# Designing a minibinder against a Methanospirillum DUF86 protein

A glutamate, set between an aspartate and a leucine, marks this site on a DUF86 domain-containing protein from Methanospirillum. Nearby lie a hydrophobic helical surface and a loop rich in aromatic residues.

Target: MRSWILYLHDINEAISLISEFIDDLTLEEFSHDKKTMSAVRDQIMIIGEAVNHLPNEILSEYPGIPWRDIVGMRNVLVHSYFRTDPELLFLVATERLVSLSPIIISMISKYSP

Starting binder, a 71-residue minibinder: QLTSEERVERALRILQRARAAFREEAAANPDEYEDEEEIEAEAEAFLESVMGWMGLGDLTPEEKEAVLSRL

This is the structural model for those sequences.
């Protein structure tokens, strides 16, 4: 197994966990749920770190995915941890990462032995 | 389901809060930055990342212009 494929599995697992943590919460419920917000932030940081380990050659095959921004969000969350906007976190978790999931699954299928 | 106007207002709201939060953090931690030019450069990089994560690319060109012109 190529070592970077493990990072695809990390991304897939993190997206799945975020979906589980948010479940049916509304934005209002989410913004008052500090434990869930913290857990979602941690998983987004894990996704950014994992993407940072993927080969540029592989990332270039998916130019419609904002890979640079995904990695950059990790850096933003580390520096602005206390002031991360709940609405931004919720939007990323419920809208952006949902659209990323099928692409990650397809990549795992394509590159796994 | 959000209208075009609601998507623009949501994006603008999030970006304005992000910029204010960055500037507040920078003001509280002056030793982390060499000068105001560095602060502004990092603020711009921060906003670019937020825009990318919000899916500013999923907005129409008209919606993007509306957000950027009011930012």
């Amino acid at each position: 197994m190529r070592s970077w494929i493990l990072y695809l599995h990390d991304i897939n697992e993190a997206i799945s966990l975020i979906s589980e943590f948010i479940d049916d919460l509304t934005l209002e419920e989410f913004s008052h749920d500090k434990k869930t917000m913290s857990a979602v932030r941690d998983q987004i940081m894990i996704i950014g770190e994992a993407v940072n380990h993927l080969p540029n050659e592989i990332l270039s095959e998916y130019p419609g995915i904002p890979w640079r921004d995904i990695v950059g969000m990790r850096n933003v969350l580390v520096h602005s941890y206390f002031r991360t906007d709940p609405e931004l976190l919720f939007l990323v978790a419920t809208e952006r990462l949902v659209s990323l999931s099928p692409i990650i699954i397809s990549m795992i299928s394509k590159y796994s032995p | 389901q959000l209208t075009s106007e609601e998507r623009v207002e949501r994006a603008l709201r999030i970006l304005q809060r992000a910029r204010a939060a960055f500037r507040e953090e920078a003001a509280a931690n002056p030793d982390e930055y060499e000068d105001e030019e560095e602060i502004e450069a990092e603020a711009e990089a921060f906003l670019e990342s937020v825009m990318g994560w919000m899916g500013l690319g999923d907005l129409t060109p008209e919606e993007k212009e509306a957000v950027l012109s009011r930012l």

All structures and outcomes here are computed predictions, and real binding may differ. Each mutant is made from the template, the best design so far, and replaces it only by improving on it.

## The acidic patch and its surroundings

The first mutant, R13Y, changes a helix 1 arginine that forms a salt bridge with that glutamate, target E87. With tyrosine in place, predicted affinity falls sharply. The model cannot place the binder reliably, probably because a neutral ring cannot replace the charge pair.

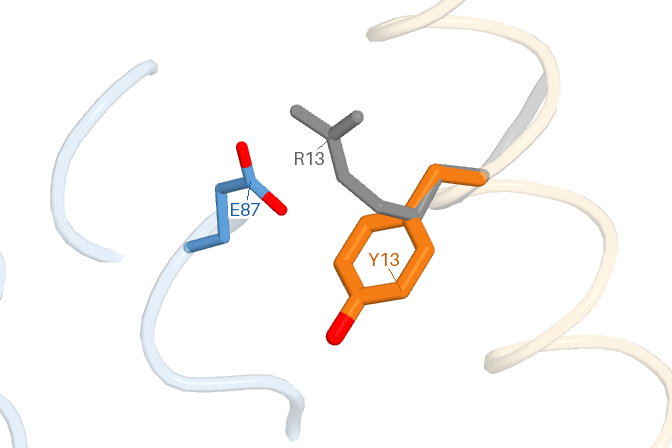
R13Y near target E87, overlaid on the template's pose, with the old side chain gray, the new one orange and target residues blue. Dashes in these pictures mark polar contacts in a single prediction; the description keeps to bonds found in a majority of the models.

R13L trades the same bridge to E87 for an aliphatic side chain. The binder appears, in the model, to underperform the template badly. Its placement is again uncertain, suggesting that ring bulk alone was not the problem.

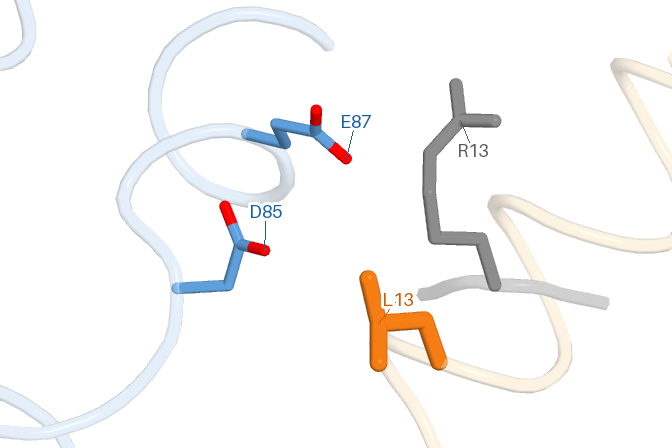
R13L near target D85 and E87.

One turn along, binder R17 pairs with both target D85 and E87. The predicted consequence of R17I is greatly weakened binding. No dependable pose emerges, plausibly because isoleucine offers the carboxylates neither charge nor hydrogen bonds.

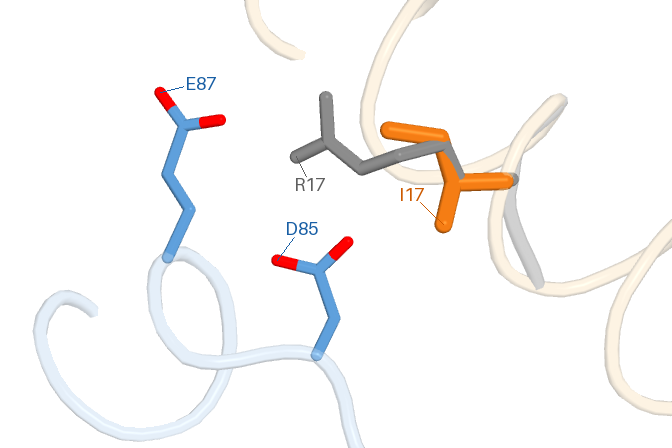
R17I near target D85 and E87, overlaid on the template's pose.

On helix 2, binder S49 only grazes target V76. Should the binder carry S49R, its affinity is expected to drop steeply. The docking becomes uncertain; a long, charged side chain may not fit beside this hydrophobic surface.

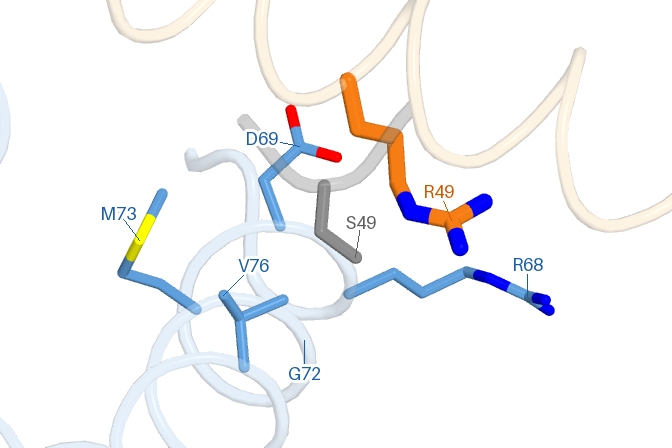
S49R with target R68, D69, G72, M73 and V76.

R10F changes a binder arginine that lies against target E87 and L91 and forms a salt bridge with E95. With phenylalanine in place, predicted binding is far below the template's, and no trustworthy pose remains. Arginine supplies both a greasy stem and a charged tip, and a ring probably mimics only the stem.

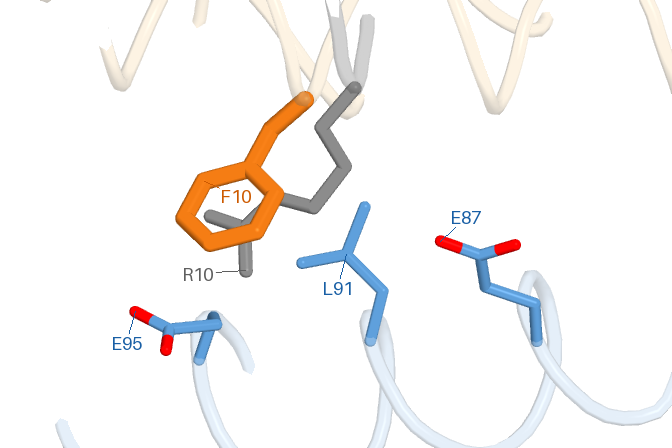
R10F with target E87, L91 and E95.

## The hydrophobic surface and the aromatic loop

Binder F46 rests on target V76. The predicted consequence of F46M is preserved binding. Methionine keeps V76 and reaches F82, while binder W53 adds packing on target R96. A flexible hydrophobic chain seems an adequate substitute, but the template stays.

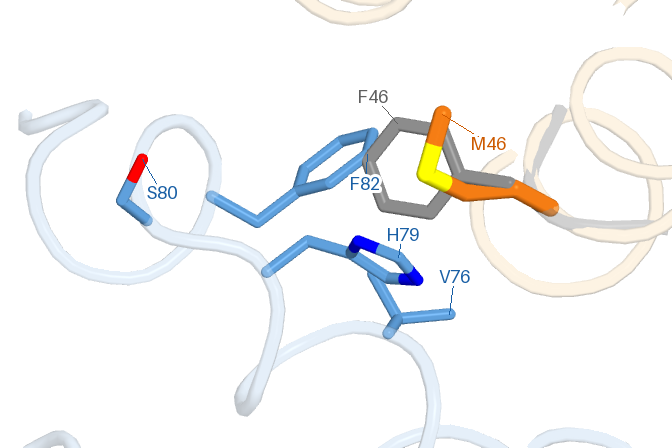
F46M with target V76, H79, S80 and F82.

R13K/F46Y/D58A alters the bridge to target E87, the packing on V76 and a salt bridge from the binder's loop to R96. Should the binder carry all three, predicted affinity falls sharply. With no reliable pose and simultaneous changes, blame cannot be assigned.

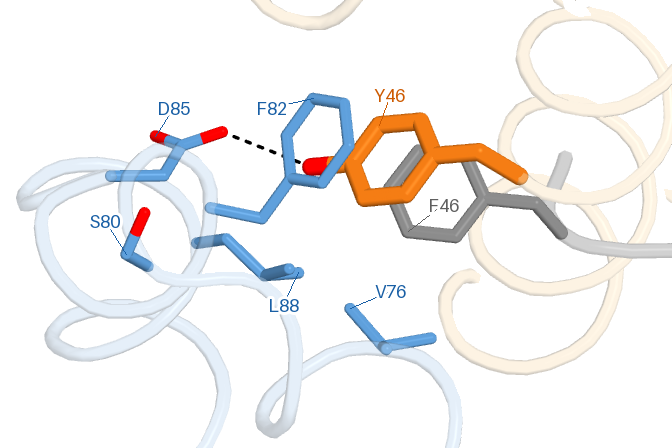
F46Y with target V76, S80, F82, D85 and L88.

Binder M54, on helix 2, brushes target L88, L91 and R96. With M54R in place, the modelled binder falls far short of the template and has no convincing placement. A charge is probably unwelcome between leucines and near another arginine.

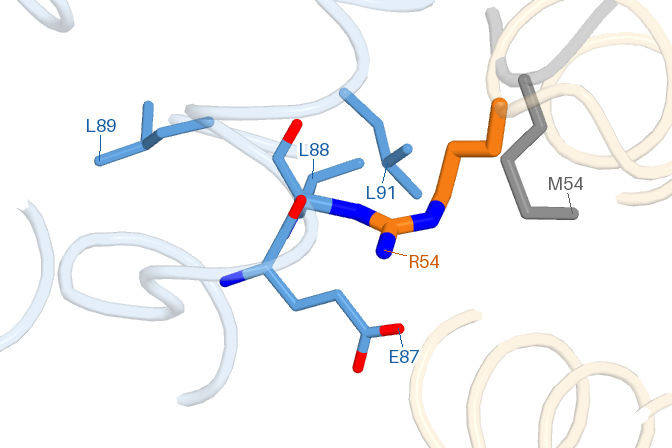
M54R with target E87, L88, L89 and L91.

In E24Q/E25K/E48I, binder E24 starts out paired with target R83, E25 skims H79 and R83, and E48 skims D69. The predicted consequence is essentially unchanged binding, so the template stays. Q24 packs on Y81, K25 on H79 and Y81, and I48 finds no lasting partner. Binder A21 also meets Y81, and A18 and V50 meet F82. This added packing may offset the lost bridge, or the bridge may matter little.

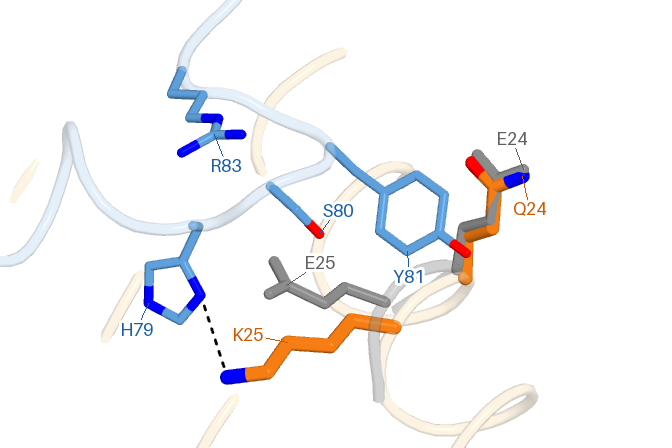
E24Q and E25K with target H79, S80, Y81 and R83.

## Helix 1 and the leucine patch

R17L returns to the arginine that bridges target D85 and E87. Should the binder carry it, affinity is predicted to fall steeply. As with isoleucine, the pose is uncertain, which points to the missing charge more than to side-chain shape.

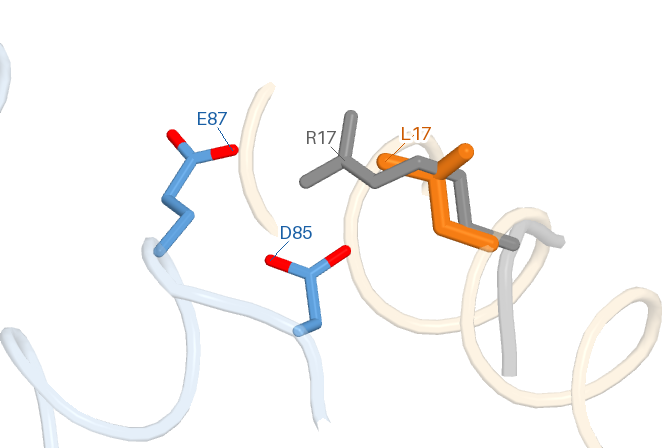
R17L near target D85 and E87, overlaid on the template's pose.

M54I changes the methionine that lightly touches target L88, L91 and R96. With isoleucine in place, the binder is predicted to outbind the template, and this mutant becomes the new template. I54 packs against L91. A compact, branched hydrophobe likely settles on this leucine better than flexible methionine or charged arginine.

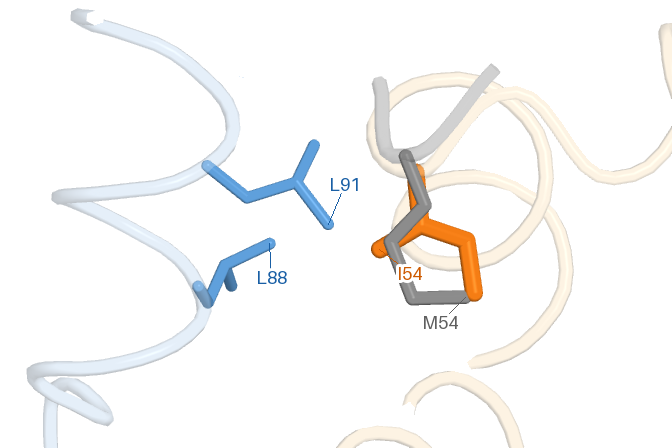
M54I with target L88 and L91.

R13K, now alone, keeps a positive charge at the position that pairs with target E87. Its predicted consequence is weakened binding. Lysine holds no stable target contact. The loss is milder than with tyrosine or leucine on the earlier template, so charge probably helps, but arginine's reach and forked tip seem to matter too.

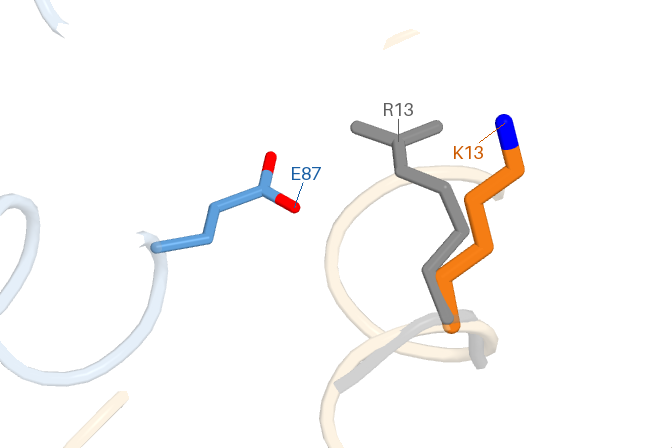
R13K near target E87.

R10N/E25D/I54V shortens three side chains: R10, which meets target E87, L91 and E95; E25, which grazes H79 and S80; and I54, which sits on L91. Should the binder carry this set, expected affinity drops sharply. N10 only brushes E87, D25 only brushes H79, and V54 keeps L91. Binder W53 shifts from target I44 toward R96 and L97. Losing R10's contacts is a likely cause, though it is not isolated here.

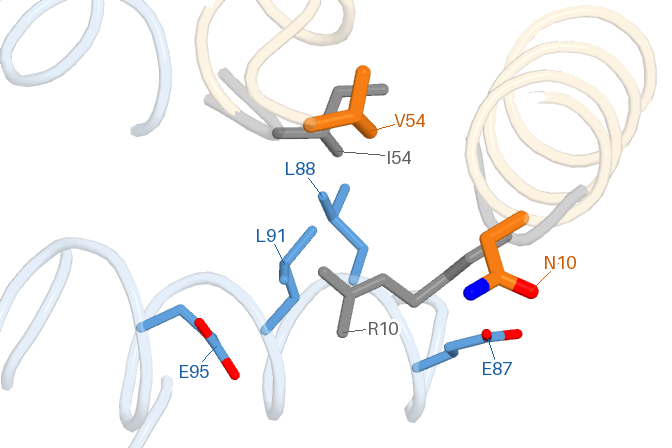
R10N and I54V with target E87, L88, L91 and E95.

## The rim and the end of helix 2

E24A removes the binder's salt bridge to target R83. With alanine in place, the binder is predicted to match the template, which is kept. A24 just reaches Y81. Binder E25 gains a hydrogen bond to H79 and G52 a backbone one to R96, while V50 leaves L88. As with the earlier mutant containing E24Q, the bridge looks dispensable.

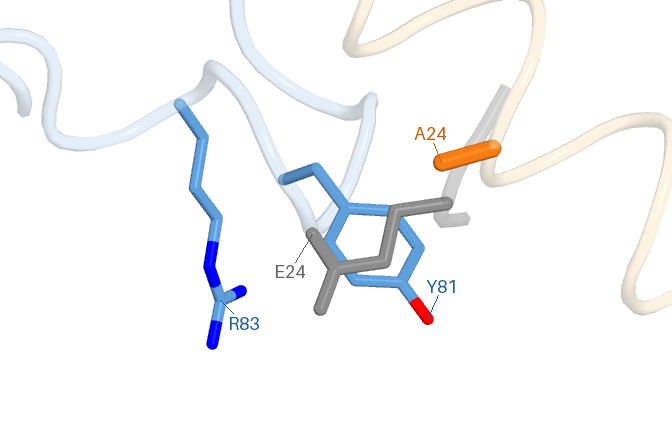
E24A with target Y81 and R83.

Next is G52Q/W53F/R70Q. Binder G52 skims target D69 and R96, and R70, on helix 3, has no regular partner. W53 packs on I44, D69, I70, M73 and V92, and hydrogen-bonds to D69's backbone and, through its own backbone, to R96. The predicted consequence is weaker binding. Q52 packs on D69, F53 lies on M73, V76, L88 and V92, and both backbones bond to R96. Q70 stays unengaged, and V50 leaves L88. The indole's hydrogen bond is gone, but no single change can be blamed.

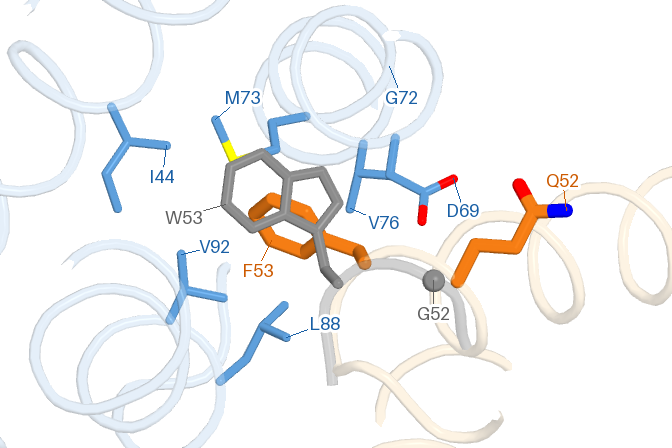
G52Q and W53F with target I44, D69, G72, M73, V76, L88 and V92.

F46W/W53A/L56F changes the ring on target V76, the tryptophan lodged among I44, D69, I70, M73 and V92, and a loop leucine without a steady target contact. Should the binder carry these, predicted affinity rises, and the mutant becomes the template. W46 spreads across V76, H79, Y81 and F82. A53 keeps only the backbone bond to R96, which G52 now also makes, and F56 remains unengaged. Binder V50 loses L88, and D58 loses its bridge to R96. Broader packing on the aromatic loop may outweigh these losses, although the changes are not tested separately.

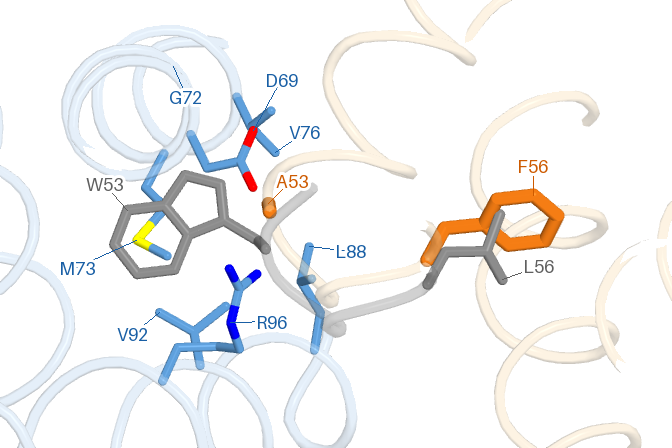
W53A and L56F with target D69, G72, M73, V76, L88, V92 and R96.

R10L/F22I/E25D alters R10's contacts with target E87, L91 and E95, F22's light touch on Y81, and E25's packing on Y81. With these in place, the modelled binder greatly underperforms the template. L10 retains the packing but not the salt bridge, I22 loses contact, and D25 scarcely reaches Y81. Binder L2 and R7 pick up E95, and I14 meets F82, evidently without compensating. The result fits a need for arginine at position 10, though looser contact with Y81 may contribute.

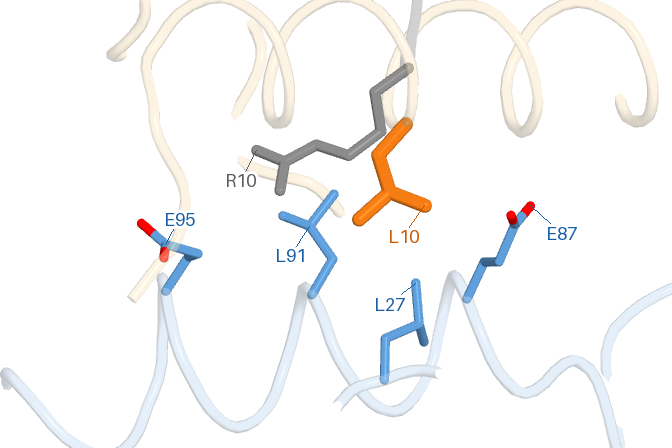
R10L with target L27, E87, L91 and E95.

## The whole interface

The best design carries M54I and F46W/W53A/L56F. It is predicted to bind far better than the start, with a confidently modelled interface.

Final binder: QLTSEERVERALRILQRARAAFREEAAANPDEYEDEEEIEAEAEAWLESVMGAIGFGDLTPEEKEAVLSRL

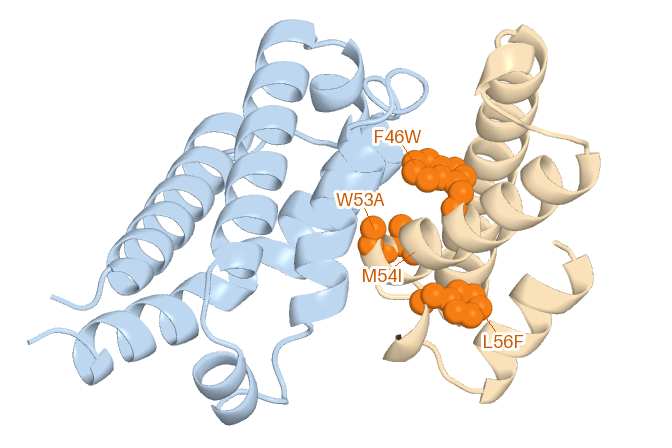
The final complex, with the target pale blue, the binder pale orange and side chains that differ from the start as orange spheres.

The predictions favor arginines at binder positions 10, 13 and 17, facing target D85, E87 and E95, with I14 packed on E87 and L88. They favor a branched hydrophobe at 54 against L91. At 46 they favor a hydrophobic side chain on V76, and the best design uses tryptophan to cover H79, Y81 and F82 as well. Binder A18, A21 and E25 also meet that loop, V50 rests on V76, and the backbone at 52 and 53 holds R96.

The bridge to R83 appears optional, as does tryptophan at 53 when changed together with 46 and 56. The predictions argue against placing arginine at 49 or 54, and against replacing the interface arginines of helix 1, even with lysine at 13.